Shaping a minibinder against subtilisin-chymotrypsin inhibitor-2A

The surface covered by this binder was a stretch of loop on subtilisin-chymotrypsin inhibitor-2A from Triticinae, together with a few neighbouring residues. It offered hydrophobic side chains to enclose and backbone groups available for hydrogen bonding. All structures and outcomes described here were model predictions, and none was tested by experiment.

Target sequence: MESGGATAGVGAEKNSWPEVVGLSSEEAKKKIIEHKPDASVHVVPADSFVTMDYNTGRVRVFVDSNDKVTKAPRIG

Starting binder, 87 residues: QSREEKIELLRLNRRFLRRQVALGKITREQALALWRAALRAFRDGAKMQSPSLGGNYDYDPAEVADYDDDPAFDAYLRAELERVIAQ

Computed backbone of the complex, before any changes:
Amino acid sequence: MESGGATAGVGAEKNSWPEVVGLSSEEAKKKIIEHKPDASVHVVPADSFVTMDYNTGRVRVFVDSNDKVTKAPRIG
Amino acid sequence: QSREEKIELLRLNRRFLRRQVALGKITREQALALWRAALRAFRDGAKMQSPSLGGNYDYDPAEVADYDDDPAFDAYLRAELERVIAQ
């Protein structure tokens, strides 16, 4: 899975998914879970204000009205 | 993340939310719900992060400047934070 040794590089873990921008929420969730099986994936509207608590198990996926990912999801 | 860093992030969030209300992007009621969620998370020991609209954590610095937009609403938000800090 990991880009060569970067994410497999001990101590350097994937914390964002720029490659899912433009995908559907379902496709994005699938790719996120492939890298982070314990992720709690939260799909939210692209214009949402979200809470400021930082959660290492959460990945928010912001989607437009066509269910397309608008920003690179990240842990938080 | 120190308690002082968390409090500074909450102050940033207060200014951000107040400004979004002033710009008409959210209502006072929506801002209060987000604010109280942030205060609950702080009380529960959560790490805090910068405010975000739609996953954009690189907000415009003008959105967090200390405008005098709505001093009564701001005073209310500040009072809630002070009560949580004082616990």
């Amino acid at each position: 899975m990991e880009s060569g040794g970067a994410t497999a590089g001990v101590g350097a873990e994937k914390n964002s998914w720029p490659e899912v921008v433009g995908l559907s929420s379902e496709e994005a969730k699938k790719k996120i879970i492939e890298h982070k099986p314990d992720a709690s994936v939260h799909v939210v509207p692209a214009d949402s204000f979200v809470t400021m608590d930082y959660n290492t198990g959460r990945v928010r996926v912001f989607v437009d009205s066509n269910d397309k990912v608008t920003k690179a999801p990240r842990i938080g | 993340q120190s308690r002082e860093e968390k409090i500074e992030l909450l102050r940033l969030n207060r200014r951000f939310l107040r400004r979004q209300v002033a710009l008409g992007k959210i209502t006072r009621e929506q801002a209060l719900a987000l604010w109280r969620a942030a205060l609950r998370a702080f009380r529960d020991g959560a790490k805090m992060q910068s405010p975000s609209l739609g996953g954009n954590y690189d907000y415009d610095p003008a959105e967090v400047a200390d405008y005098d937009d709505d001093p009564a609403f701001d005073a209310y938000l500040r009072a809630e934070l002070e009560r949580v800090i004082a616990q």

At the start, the target's F49 lay against binder residues F16, Q20, I26, L34 and L53, and its M52 against N13, A38, M48 and Q49. A long binder loop ran alongside the target's, with K47, Q49 and G54 forming backbone hydrogen bonds to target Y54, M52 and S48, respectively. Each candidate was made from the best design so far, called the template, and compared with it. Mutations always refer to the binder.

1. With I26Y and M48K in place, the binder was predicted to bind the target worse. Both positions lay in loops, I26 against the target's F49 and M48 against its M52. The candidate could not be placed reliably, so its contacts were unknown. A charged lysine beside methionine or a bulky tyrosine beside phenylalanine might have been responsible, and the template was kept.

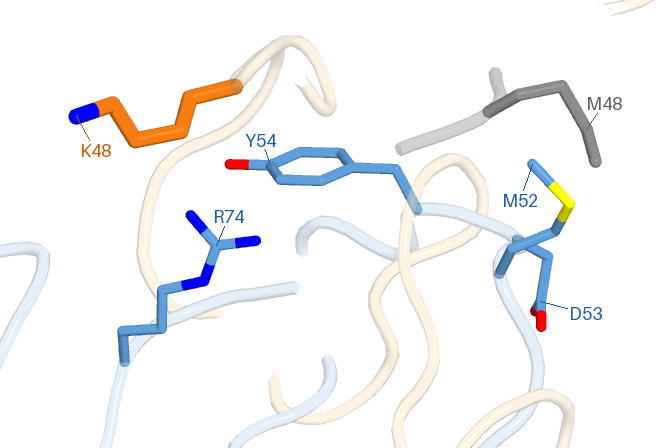
M48K near target M52, D53, Y54 and R74, with the variant overlaid on the earlier pose, the old side chain gray, the new one orange and target residues blue. Only one of the repeated predictions is pictured each time, with dashes for its possible hydrogen bonds; a bond that most other predictions lack is treated as absent in the text.

2. The predicted outcome of N56F with Y57Q was no real change in binding. In the long loop, N56 had grazed the target's K71 and Y57 had rested against its R74. The mutations added one aromatic ring and removed another, but the resulting pose was too uncertain to interpret. Neither was retained.

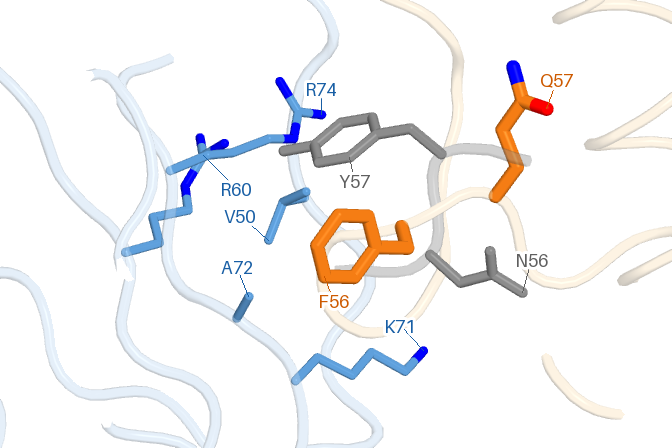
N56F and Y57Q with target V50, R60, K71, A72 and R74.

3. Once A38V and S52M were introduced, binding was expected to stay level with the template. A38, in helix 2, had met the target's M52, while S52, in the long loop, had only brushed target S48, F49 and V50. Both replacements were larger and more hydrophobic, but without a dependable pose their fit remained unclear. The template stood.

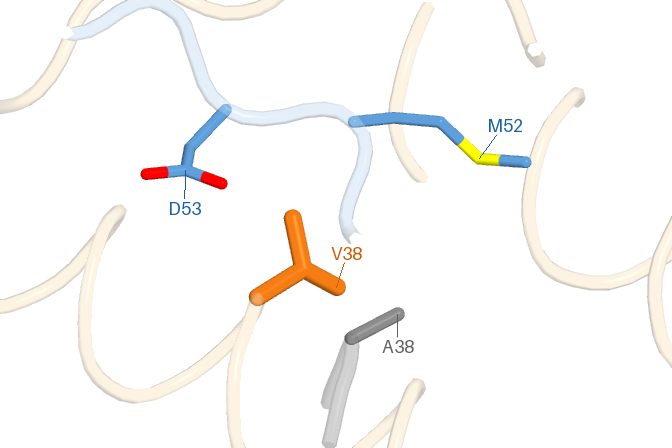
A38V beside target M52 and D53.

4. With S52D, the binder was predicted to bind about as well as before. The aspartate made no lasting target contact, and the pose shifted. Binder G55 gained a hydrogen bond from its backbone to target K71, while the L53 contact with target F49, the G54 bond to target S48 and the Y57 contact with target R74 disappeared. This rearrangement brought no net benefit and was set aside.

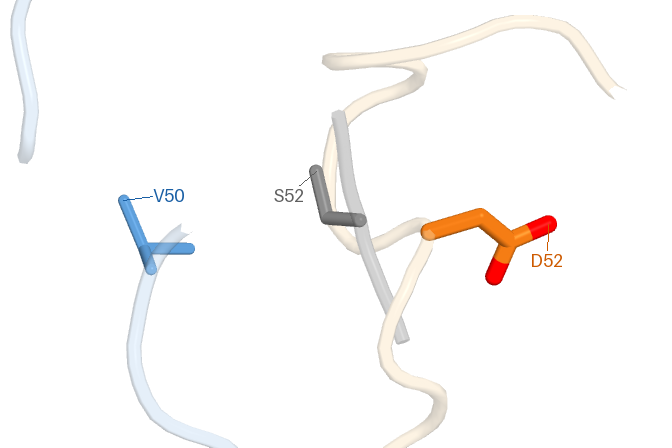
S52D beside target V50.

5. The computed outcome of M48L was a gain in binding. Leucine lay against the target's M52 just as methionine had, so the contacts alone did not explain the gain. Leucine is similarly hydrophobic but branched and less flexible, and it may have fitted there with less loss of freedom. This candidate became the template.

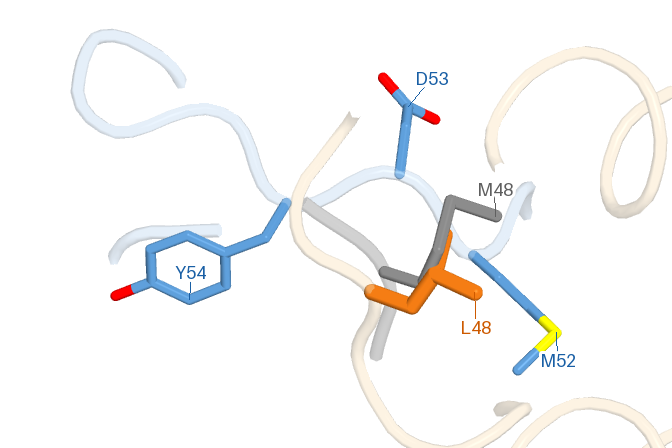
M48L with target M52, D53 and Y54.

6. When S52L was considered, binding was expected to match the template's. Like aspartate earlier, leucine found no steady partner on the target. Binder L53 lost touch with target D47 and F49, and G54 lost its backbone bond to target S48. Since neither charge nor hydrophobic bulk had helped, the side chain at binder position 52 appeared to contribute little. Serine stayed.

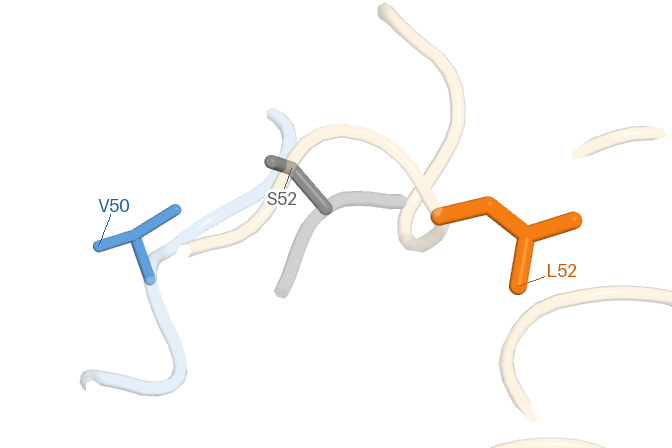
S52L beside target V50.

7. Carrying L34W, the binder was predicted to bind less well. This helix 2 position still touched the target's F49, but the pose moved. Binder Q20 lost contact with that ring, Q49 lost its hydrogen bond to target R74, and L53 left target D47. Tryptophan was probably too large for the space around the phenylalanine, and leucine was kept.

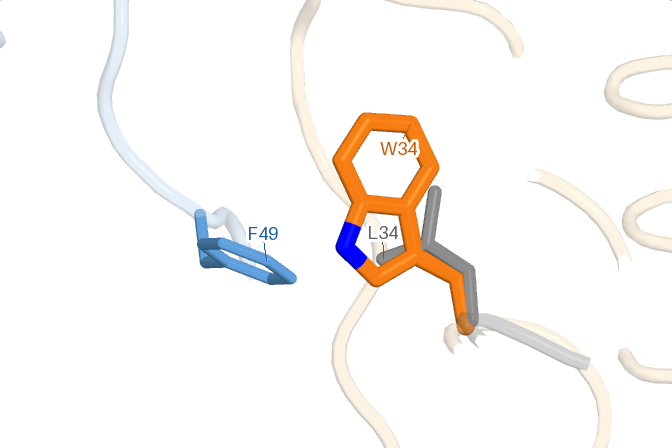
L34W beside target F49, with the old binder overlaid on the new pose.

8. The modelled outcome of Q20N was stronger binding. Asparagine kept the amide at this helix 1 position but shortened the side chain by one carbon, and it still met the target's F49. Elsewhere, binder S52 gained a backbone hydrogen bond with target V50. The shorter residue may have let the two loops settle together more closely. Q20N joined M48L in the template.

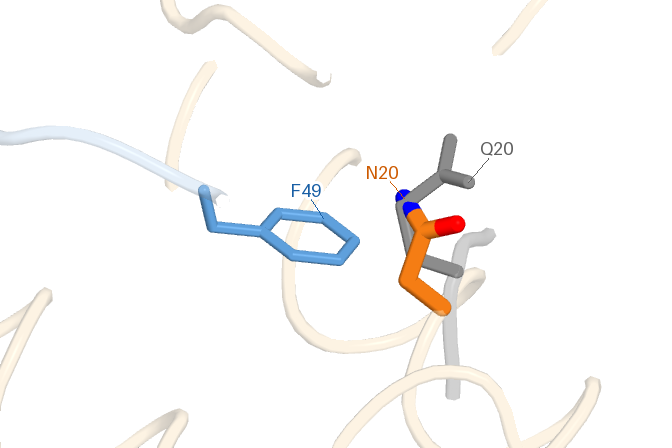
Q20N beside target F49.

9. Once K25V and G54S were added, binding was expected to fall far below the template's. Valine preserved the contact that loop residue K25 had made with the target's F49. Serine preserved the backbone bond of G54 to target S48 and added a hydrogen bond to the backbone of target A46. These contacts did not account for the loss. The loop may have needed glycine's flexibility, but the two mutations were not separated, and both were dropped.

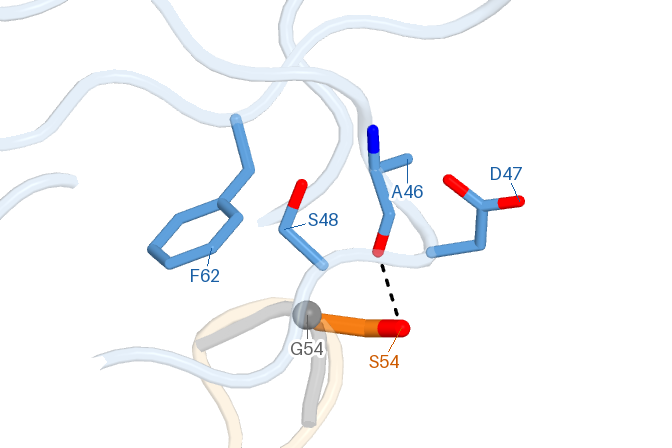
G54S with target A46, D47, S48 and F62.

10. With S50P and D60S together, the binder was predicted to bind better. Both were loop positions: residue 50 only skimmed the target's M52 before and after, and residue 60 had no consistent target contact in either form. Proline might have stiffened the loop in a useful shape, or removing a negative charge might have helped. Neither could be credited alone, and both entered the template.

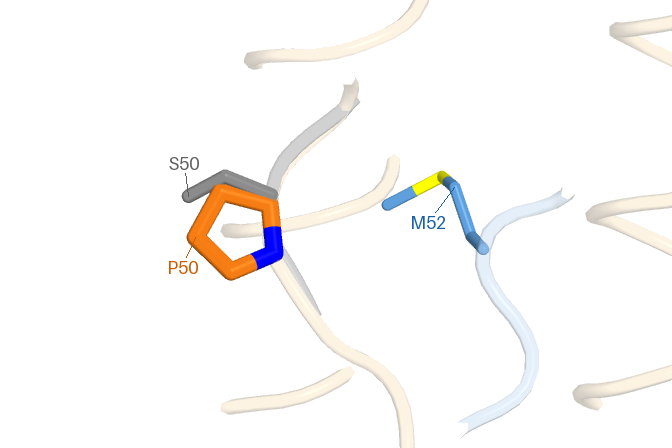
S50P beside target M52.

11. The predicted outcome of P50M with P51S was a large loss of binding. Each proline had touched the target's M52 only lightly, and methionine did the same. Serine formed a hydrogen bond to the backbone of target V50, and binder L10 came to rest against target M52. Removing two adjacent prolines may have loosened the loop by more than these contacts could repay. The prolines were kept.

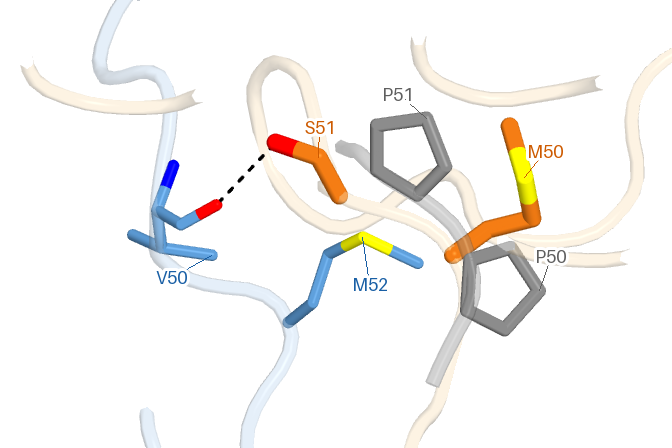
P51S and P50M with target V50 and M52.

12. When L34A and Q49E were combined, binding was expected to drop sharply. Alanine in helix 2 still reached the target's F49, but binder N20, K25 and I26 lost that ring, while L17 and P51 gained it. In the long loop, Q49 had nestled against target M52, Y54 and G76 and hydrogen bonded to R74 and the backbones of D53 and G76. Glutamate kept the backbone pairing with M52 and the Y54 contact and formed a salt bridge with R74, but lost the rest. Its side chain, unlike glutamine's, cannot normally donate a hydrogen bond. Either mutation could have caused the decline, and neither was adopted.

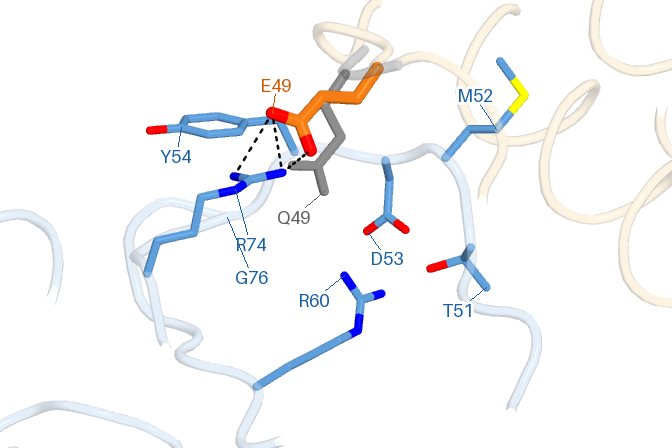
Q49E with target T51, M52, D53, Y54, R60, R74 and G76.

13. With P51A alone, the binder was predicted to bind far worse. Proline had made only glancing contact with the target's M52, and alanine made similarly faint contact with V50 and M52. Together with candidate 11, this suggested that P51 mattered by restricting the backbone of the long loop, since its direct contacts explained little. The template was unchanged.

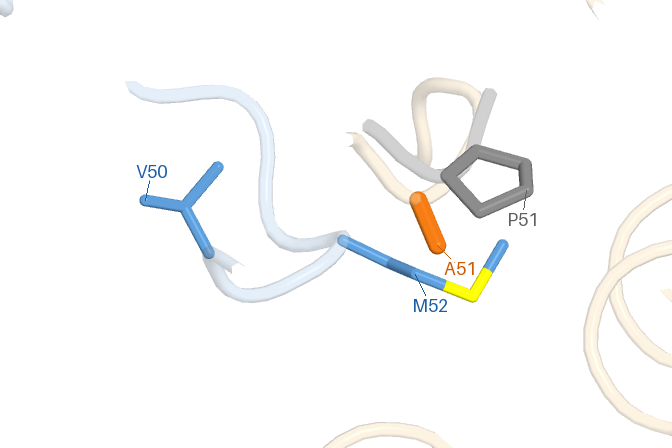
P51A with target V50 and M52.

14. The computed outcome of N13D with L53F was essentially unchanged binding. Aspartate in helix 1 lay against the target's M52 as asparagine had. In the loop, phenylalanine retained leucine's contacts with target D47 and F49 and also reached S48. Binder P51 replaced L48 against target M52. The pair seemed tolerated, although opposing effects could have cancelled, and it was not carried forward.

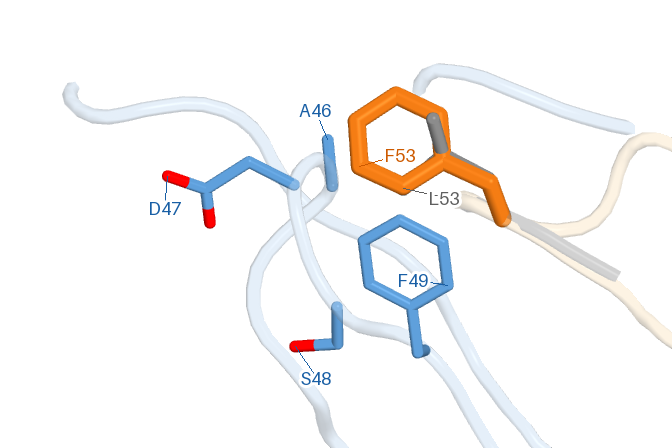
L53F with target A46, D47, S48 and F49.

15. Once G55D was introduced, binding was expected to fall steeply. This loop glycine had sat just within reach of the target's F62 and K71. Aspartate pressed against both and hydrogen bonded to target T70, but the backbone bond between binder S52 and target V50 was lost. A side chain here probably pushed the loop out of position or disfavoured a conformation open to glycine. Glycine stayed.

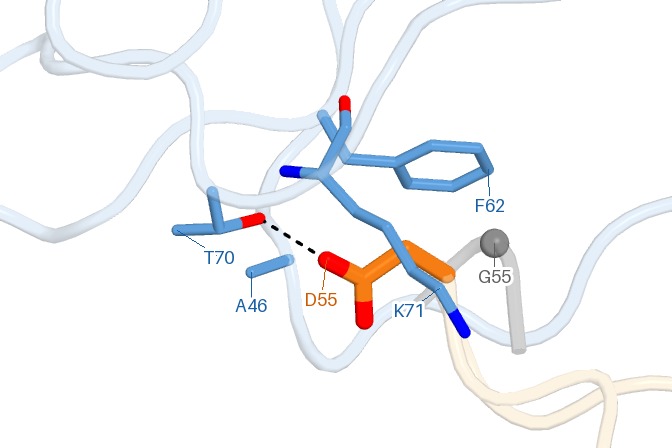
G55D with target A46, F62, T70 and K71.

16. Bearing L10E, the binder was predicted to bind much more weakly. L10, in helix 1, had been at the fringe of the target's M52, and the glutamate candidate gave no trustworthy pose. A charge may have been unwelcome near that hydrophobic patch or may have disturbed the binder's own packing. The mutation was discarded.

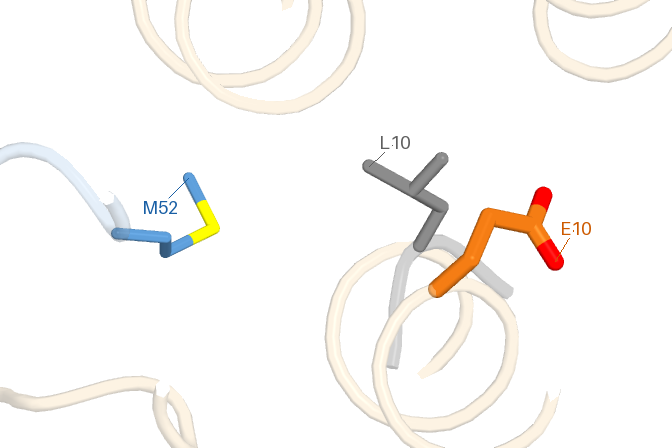
L10E beside target M52.

17. The predicted outcome of L10I was no appreciable change in binding. Isoleucine kept the same marginal contact with the target's M52. Set beside the glutamate result, this suggested that hydrophobic character mattered more here than exact shape. The template kept leucine.

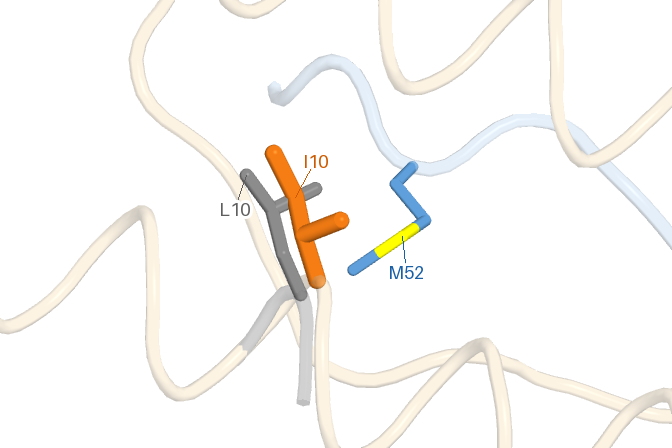
L10I beside target M52.

18. When I26Y and G55V were paired, binding was expected to decrease greatly. Tyrosine kept the contact with the target's F49 and added a hydrogen bond to its backbone, while valine leaned on target K71. However, binder N20 and K25 lost target F49, and the bond between binder S52 and target V50 vanished, as it had with G55D. That repetition pointed toward the loss of glycine, though tyrosine may also have crowded its neighbours. Neither loop mutation was kept.

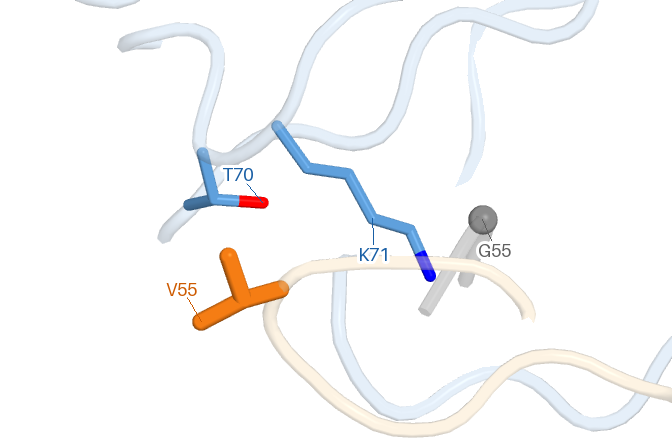
G55V with target T70 and K71, with the old binder overlaid on the new pose.

The best design overall was candidate 10, which carried Q20N, M48L, S50P and D60S. It was predicted to bind far better than the starting binder, and its interface was modelled with confidence.

Final binder: QSREEKIELLRLNRRFLRRNVALGKITREQALALWRAALRAFRDGAKLQPPSLGGNYDYSPAEVADYDDDPAFDAYLRAELERVIAQ

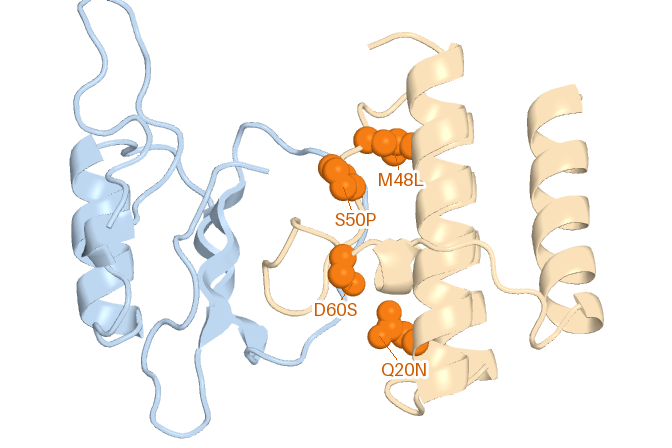
The final complex, with the target pale blue, the binder pale orange and side chains that differ from the start as orange spheres.

For this target, the predictions favoured enclosing F49 and M52 without crowding them. Binder F16, N20, K25, I26, L34 and L53 surrounded target F49, with the shorter amide preferred at position 20 and leucine preferred over tryptophan at 34. Binder N13, A38, L48 and Q49 met target M52, with leucine preferred over methionine at 48 and a hydrophobic residue favoured nearby at 10.

The predictions also favoured a loop that paired with the target's backbone, through binder K47, Q49, S52 and G54 opposite target Y54, M52, V50 and S48. The glutamine at 49 linked several further target residues, including R74, which binder Y57 also covered. Proline at 51 and glycine at 55 appeared important for loop shape despite their faint contacts. Proline at 50, serine at 60, glutamine at 49 and glycine at 54 were supported only by paired mutations.

The clearest changes to avoid were extra bulk at binder position 34, negative charge at 10, and replacement of P51 or G55. Added hydrogen bonds and even a salt bridge appeared in candidates with much weaker predicted binding, so the models favoured preserving the loop's fit over simply adding contacts.